# Designing a minibinder for an allophanate hydrolase C-terminal domain

The target is an allophanate hydrolase C-terminal domain-containing protein from Micromonospora, and the sequence used may be just one domain of it.

Target sequence: MTGSAQVLVAVVGRHLAGESRNAELTERGATLAGAARTAPRYRLYRLATADGAGLPGLVRVADTDPDGHPIEVELWRLPVAAVGELLTGVPAPLSLGWVRLHDGRDVLGFLCEAYAAVSGAEDISAAGGWRAYRRAAAQRS

The site considered here includes the target's N-terminal tail, a helix and neighbouring strands, and offers hydrophobic, charged and backbone groups. The binder has 78 residues, and at the outset it cannot be placed on the target with confidence.

Starting binder: MKLPKEDVELLKEILSKILGVDEENPANDEEFQKLMAFFGSGGKMSVLIERMKEYKKNYDEEGQKKVQKIIDYLEKEQ

This is the structural model for those sequences.
């Protein structure tokens, strides 16, 4: 476990612990570092998927945008050697890029291209995170 | 990369701090080259440059000049 360089990666949705794509991290040697929040400069959207389940898209907004939110993420330590492999598995409109954390750190993280989010995707930023959104959605009937 | 070795080592140190690489397990040359290739794709270099400009403020005047030299090099390579 020691002896290789690792970077932090912020995950938002399907890569969260317990979610359907988390194994893409753990199979590449990633370990959970903890919960965190982004700086209040993001919006979170629910992107439509063919199965209807949706997936979250994290979008960095302009510093002047009055509706930026802190968004809940998990931090994972990923071996540097695995960064390129992880990137090749990330489907459009998602990408791996820079995420600013609430404490001022910049880490790699899963982002969404703005064009896909603004094309009618539901803005779920007020929920504060994907898990919170899903819990709130499950309570509605 | 066409930087003097000491400037490459400074860049590796800064990138490690920005990305939260454990000081006990610093990136080796191969790992560093993979990170630089990642940042050179898809427009990510400009974001790295912007973060380095902010990070250099943590250094004294002499250190800021050294970091600025690296920033200038990276901007030319964009």
């Amino acid at each position: 476990m020691t002896g290789s360089a690792q970077v932090l990666v912020a995950v938002v949705g399907r890569h969260l612990a317990g979610e359907s794509r988390n194994a893409e991290l753990t199979e590449r040697g990633a370990t959970l570092a903890g919960a965190a929040r982004t700086a209040p400069r993001y919006r979170l959207y629910r992107l439509a998927t063919a199965d209807g389940a949706g997936l979250p898209g994290l979008v960095r907004v302009a510093d002047t945008d009055p509706d930026g939110h802190p968004i809940e993420v998990e931090l994972w330590r990923l071996p540097v050697a695995a960064v390129g492999e992880l990137l090749t598995g990330v489907p459009a409109p998602l990408s791996l890029g820079w995420v600013r954390l609430h404490d001022g750190r910049d880490v790699l993280g899963f982002l969404c291209e703005a064009y896909a989010a603004v094309s009618g995707a539901e803005d779920i930023s007020a929920a504060g995170g994907w898990r919170a959104y899903r819990r709130a959605a499950a309570q509605r009937s | 990369m066409k930087l003097p070795k000491e400037d490459v080592e400074l860049l590796k140190e800064i990138l490690s701090k920005i990305l939260g690489v454990d000081e006990e397990n610093p990136a080796n040359d191969e790992e560093f080259q993979k990170l630089m290739a990642f940042f050179g794709s898809g427009g990510k270099m400009s974001v790295l440059i912007e973060r380095m400009k902010e990070y250099k403020k943590n250094y004294d005047e002499e250190g800021q000049k050294k970091v600025q030299k690296i920033i200038d090099y990276l901007e030319k390579e964009q």

All structures and binding outcomes here are computed predictions, and none has been measured in an assay. Every mutation is in the binder, and each mutant is built from and compared with the incumbent, the best design so far.

## The binder's loop and its second and third helices

In this model, N25E+K34R+R51M appears to leave the binder worse at binding the target. The mutations add an acid to the loop, exchange bases in helix 2 and remove a positive charge from helix 3. Neither design has a reliable pose, so contacts cannot explain the result.

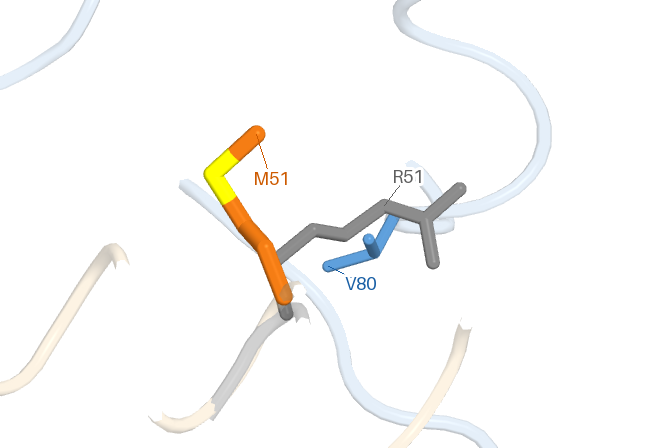
R51M near target Val80, with the old binder laid onto the new pose; in close-ups, old side chains are gray, new ones orange and target residues blue. These views use one predicted model apiece and draw its polar contacts as dashes; the text counts only contacts that most of the models share.

Bearing D22E+K44M, the binder is predicted to bind much more strongly, and this mutant becomes the incumbent. A well-defined pose emerges: Glu22 in the loop forms a salt bridge with target Arg77, and Met44 in helix 3 packs against target Leu96. A longer acid may reach the arginine more easily, and methionine suits a hydrophobic neighbour, but the credit cannot be divided between them.

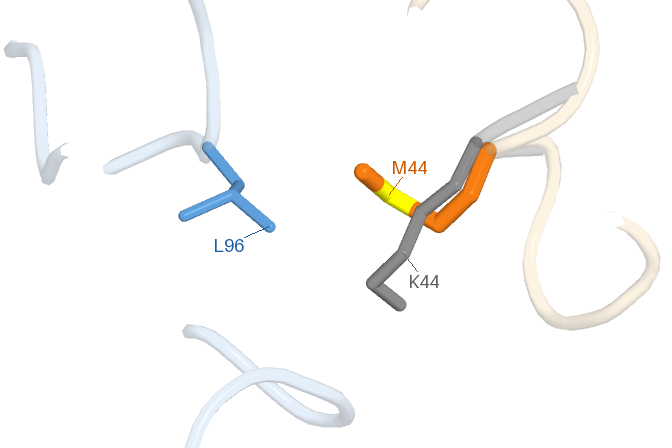
K44M beside target Leu96, with the old binder laid onto the new pose.

M44R is predicted to give a looser binder than the incumbent. Where methionine packs on target Leu96, arginine only grazes target Leu87, Leu96 and Trp98. Binder Val47 loses its backbone hydrogen bond to Trp98, and new packing by binder Phe38, Phe39 and Leu48 does not compensate. With both lysine and arginine in poorer designs, this hydrophobic spot probably disfavors a positive charge.

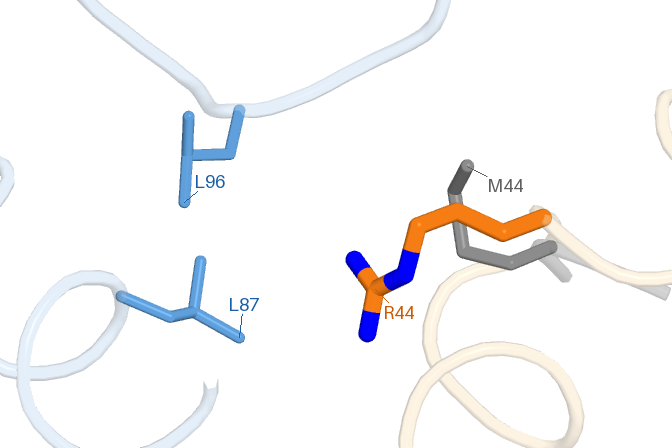
M44R near target Leu87 and Leu96, with the old binder laid onto the new pose.

As a result of V21N, predicted affinity falls sharply. Val21 in the binder's loop only brushes target Ala5, Gln6 and Val7, yet with asparagine the pose becomes uncertain. Such light contacts hardly explain the loss; perhaps the valine helps shape the loop that carries Glu22.

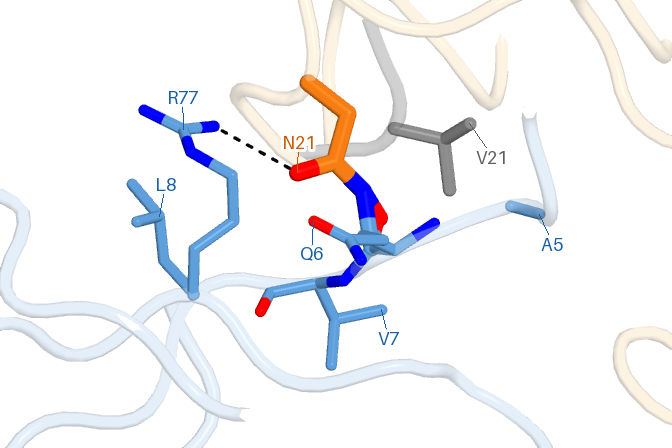
V21N with target Ala5, Gln6, Val7, Leu8 and Arg77.

F39Y appears to leave the binder far worse at binding in the model. Phe39, in binder helix 2, has no consistent target contact at this stage, but adding a hydroxyl leaves no dependable pose. The contacts offer no reason, though burying a polar group within the binder could be costly.

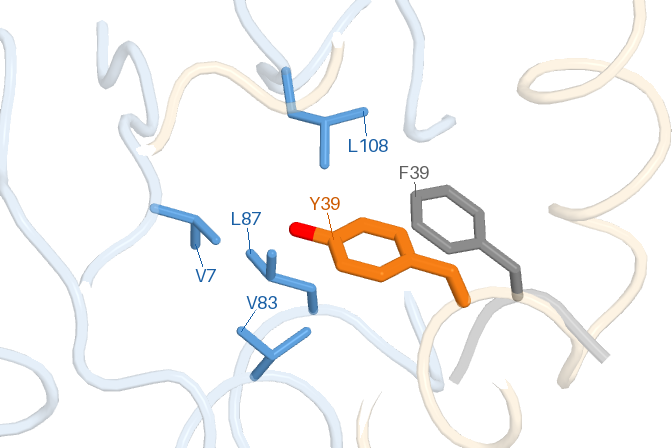
F39Y, laid onto the earlier design's pose, with target Val7, Val83, Leu87 and Leu108.

## The faces around target Trp98 and Val83

With R51K, the binder is expected to bind much more strongly, and the mutant takes over as incumbent. In helix 3, both arginine and lysine pack on target Trp98 and Asp106 and form a salt bridge with Asp106. Lysine's slimmer tip may fit better, but the unchanged contacts do not account for the gain.

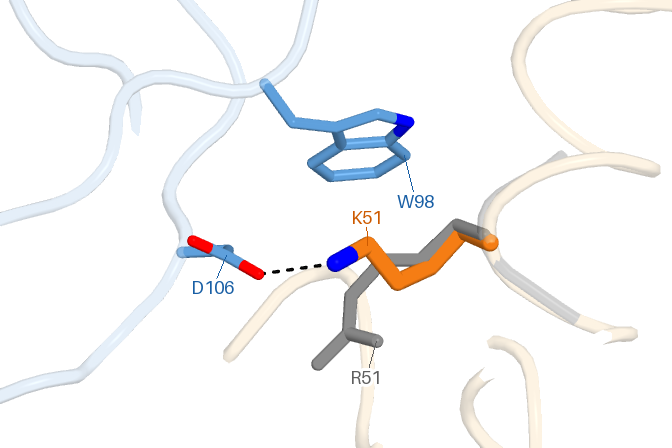
R51K with target Trp98 and Asp106.

The I18L+F38W mutant is predicted to be a looser binder than the incumbent. Leu18 in helix 1 packs on target Trp98, as isoleucine does. In helix 2, the larger Trp38 keeps target Val83 and Leu87 but trades Leu96 for Thr88 and Leu108. Binder Leu19 and Glu31 gain packing, while binder Lys51 comes near the like charge of target Arg100. The bulky ring may shift the interface, although neither mutation is tested alone.

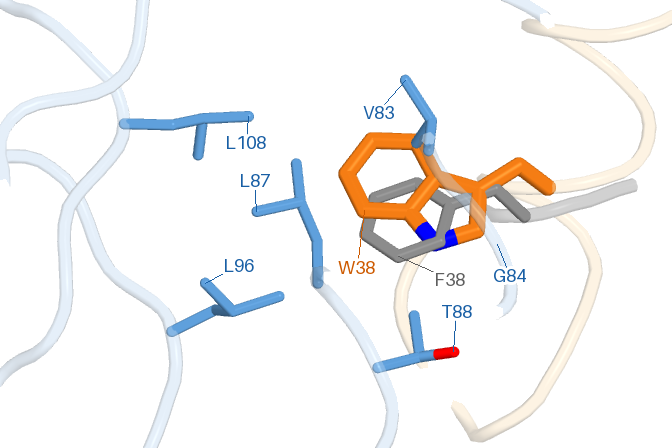
F38W among target Val83, Gly84, Leu87, Thr88, Leu96 and Leu108.

Following I18L+A27L+V47K, computed affinity increases, making this the incumbent. Leu18 adds a backbone hydrogen bond to its packing on target Trp98, and Leu27 in the loop lightly touches target Val80 as well as Ala5. In helix 3, Lys47 gives up valine's packing and backbone hydrogen bond with Trp98, and bonds to the backbone of target Leu96 instead.

Binder Leu19, Leu35 and Phe39 also gain packing on target Leu108, Val83 and Trp98, respectively. The hydrophobic face seems to seat more fully, but no single mutation can claim the gain.

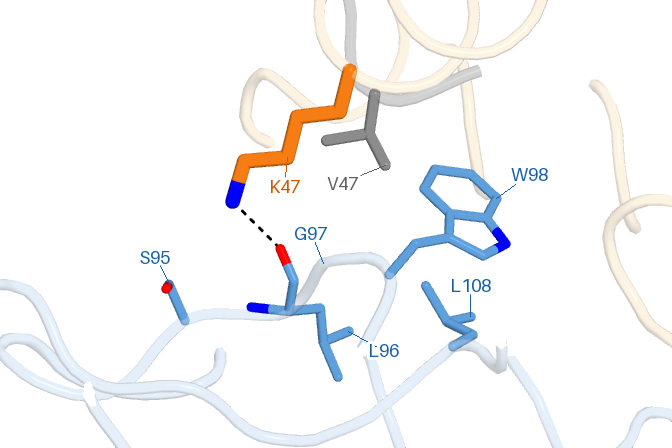
V47K with target Ser95, Leu96, Gly97, Trp98 and Leu108.

## The target's N-terminal segment and Val80

In this model, N25Q leaves the binder about as good at binding as before. The loop asparagine skims target Gly3, Ser4 and Ala5, and glutamine skims Ser4, Ala5 and Gln6. Neither amide engages firmly, which may be why length matters little.

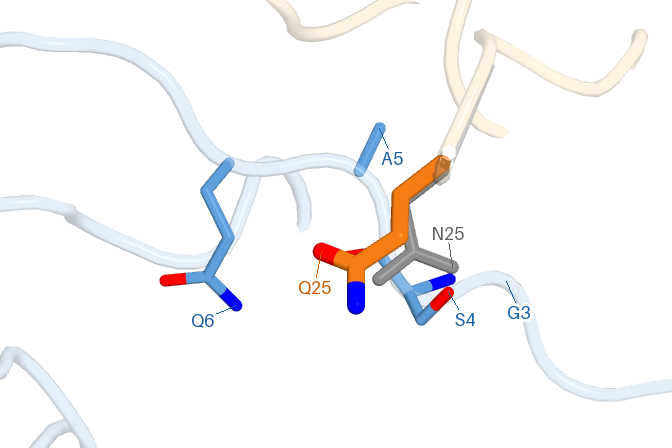
N25Q beside target Gly3, Ser4, Ala5 and Gln6.

Bearing L19M, the binder has essentially unchanged predicted strength. Either residue in helix 1 packs on target Val7 and Leu108 and makes a backbone-to-backbone hydrogen bond with target Leu8, while binder Leu35 gains a contact with Val7 in the mutant. Similar hydrophobic bulk seems sufficient, and the backbone bond needs no particular side chain.

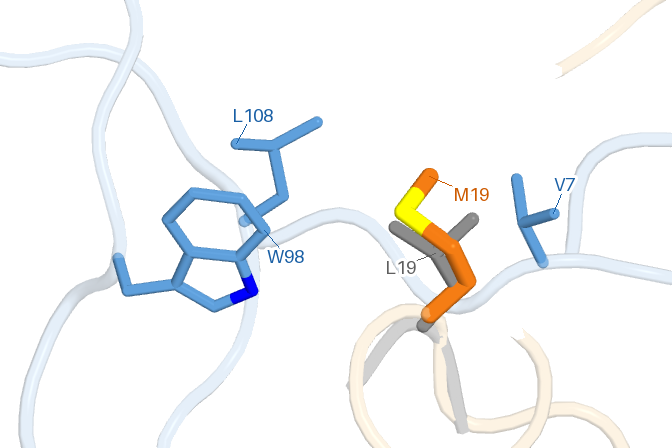
L19M with target Val7, Trp98 and Leu108.

E31D+L48K is expected to make a far looser binder than the incumbent. Glu31 in helix 2 hydrogen-bonds to the backbone of target Ala5 and packs on Ala5 and Val80, while Leu48 in helix 3 only grazes target Trp98. The mutant has no trustworthy pose. Aspartate may be too short for that bond, or lysine may disturb the binder's own packing.

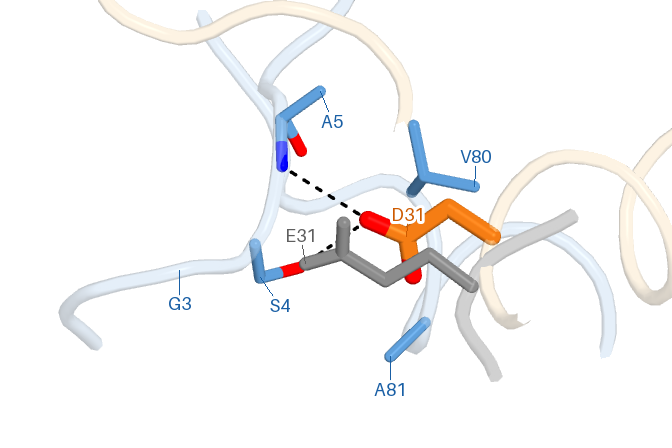
E31D with target Gly3, Ser4, Ala5, Val80 and Ala81.

After L35I, predicted affinity holds roughly steady. Isoleucine in helix 2 keeps the packing on target Val80 but drops Val83, and binder Leu19 loses target Leu108. These two hydrophobic contacts appear dispensable here.

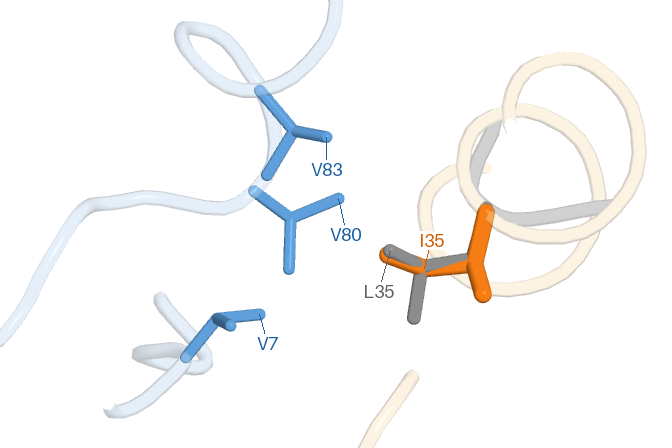
L35I with target Val7, Val80 and Val83.

E31I appears, in the model, to leave the binder much worse at binding. Isoleucine still packs on target Val80 but loses both the packing and the hydrogen bond with Ala5. Binder Leu18 and Leu35 also lose their packing on target Trp98 and Val83. This single mutation suggests that glutamate's polar tip anchors the target's tail in a way hydrophobic bulk cannot.

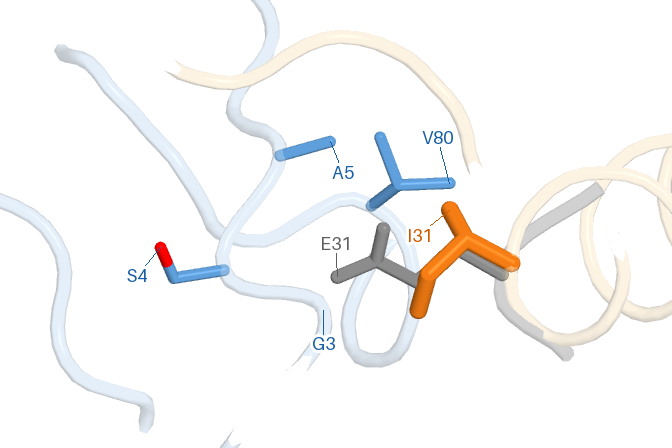
E31I with target Gly3, Ser4, Ala5 and Val80.

Carrying K34E, the binder is predicted to bind about as strongly as the incumbent. Both side chains in helix 2 make only glancing contact with target Val80 and Ala81. Reversing the charge probably matters little because neither has a charged partner on the target.

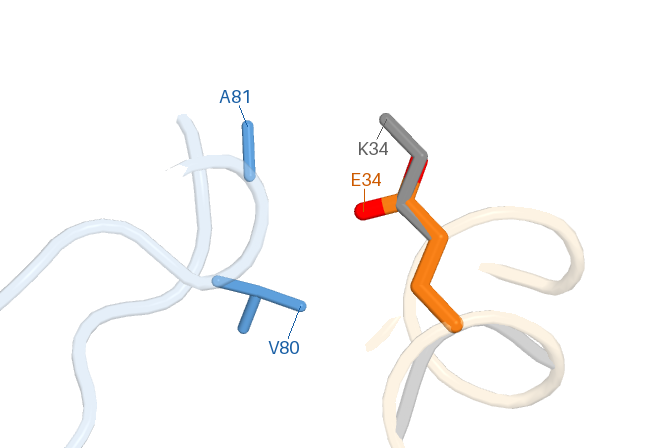
K34E near target Val80 and Ala81.

## Across the interface, from the target's tail to Asp106

The E31A+K51Y mutant is modelled as far looser than the incumbent. Ala31 retains only the packing on target Val80, and Tyr51 has no lasting target contact, so the Ala5 hydrogen bond and Asp106 salt bridge both vanish. Binder Leu18 also loses its hydrogen bond to target Trp98. New packing by binder Leu19, Leu27 and Met44 does not compensate, nor does separating binder Glu54 from the like charge of Asp106. Either mutation could drive the loss.

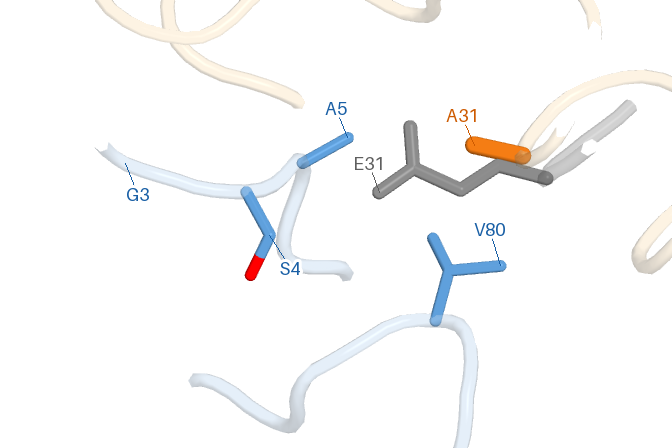
E31A with target Gly3, Ser4, Ala5 and Val80.

With N28S, computed affinity stays about level. Neither asparagine nor serine at this loop position touches the target consistently, so the exchange probably has little to disturb.

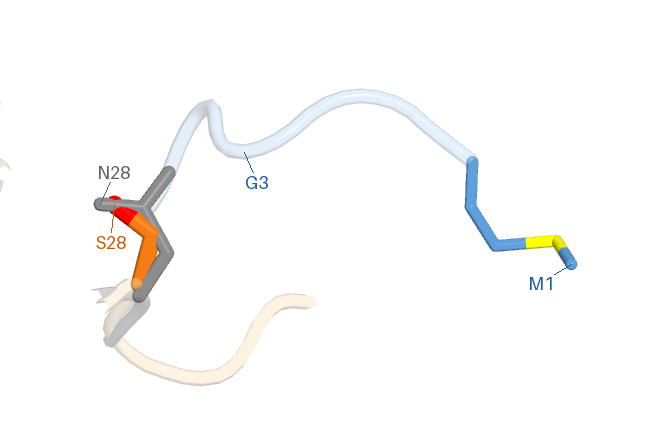
N28S with target Met1 and Gly3.

In this model, F38Y+K47H appears to make the binder far worse at binding. Tyr38 keeps target Val83 and Leu87 but trades Leu96 for Gly84. His47 lacks lysine's hydrogen bond to Leu96 and merely brushes target Trp98. Binder Leu18 loses its hydrogen bond too, and a new salt bridge from binder Glu54 to target Arg100 does not make up the difference. Both mutated positions let go of Leu96, a plausible cause that cannot be pinned on either.

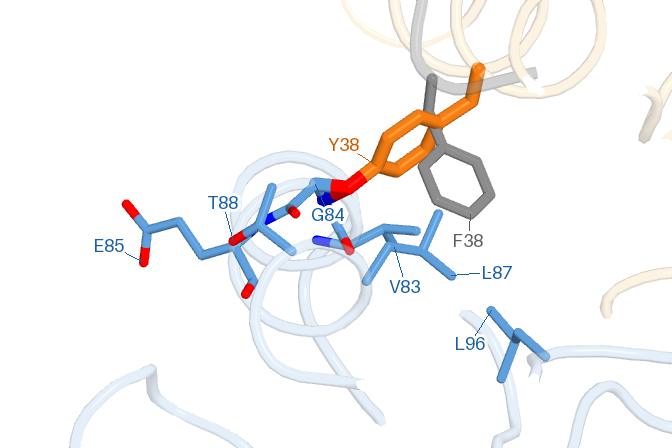
F38Y among target Val83, Gly84, Glu85, Leu87, Thr88 and Leu96.

Bearing P26R+L27F+E31A, the binder is expected to bind much less strongly. In the loop, Arg26 touches the target's tail as lightly as proline does, while Phe27 packs more firmly than leucine on target Ala5 and Val80. Ala31, however, loses the Ala5 hydrogen bond and scarcely reaches Val80. The loop mutations may contribute, but the result matches every other replacement of Glu31.

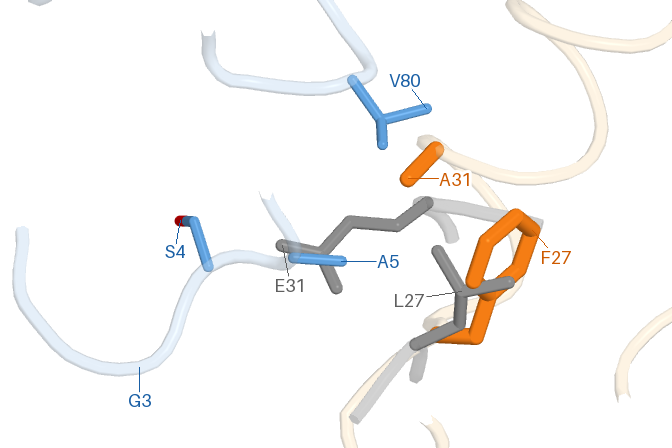
E31A and L27F with target Gly3, Ser4, Ala5 and Val80.

## The whole interface

The best design carries I18L+D22E+A27L+K44M+V47K+R51K. It has a confidently modelled interface and is predicted to bind far better than the start.

Final binder: MKLPKEDVELLKEILSKLLGVEEENPLNDEEFQKLMAFFGSGGMMSKLIEKMKEYKKNYDEEGQKKVQKIIDYLEKEQ

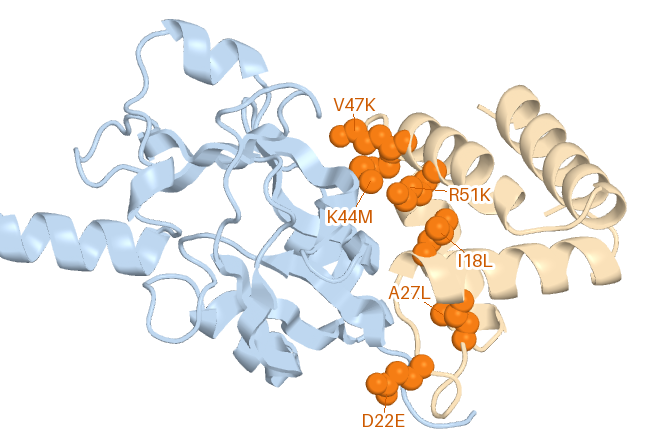
The final complex, with the target pale blue, the binder pale orange and side chains that differ from the start as orange spheres.

The predictions favor a hydrophobic face with polar anchors around it. Binder Leu18 and Phe39 cover target Trp98, Phe38 meets target Val83, Leu87 and Leu96, and Met44 also rests on Leu96. Binder position 19 accepts leucine or methionine against target Val7 and Leu108, and position 35 accepts leucine or isoleucine against target Val80.

For the anchors, the model favors binder Glu31 reaching the backbone of target Ala5, and lysine over arginine at binder position 51 for target Asp106. Binder Glu22, paired with target Arg77, and Lys47, bonded to the backbone of target Leu96, also belong to the favored design, though neither is tested alone. Binder positions 25, 28 and 34 tolerate the single changes tried.

The predictions argue against replacing binder Glu31, or introducing arginine at 44, asparagine at 21 or tyrosine at 39. Tryptophan or tyrosine at binder position 38 is also suspect, although each appears only alongside another mutation.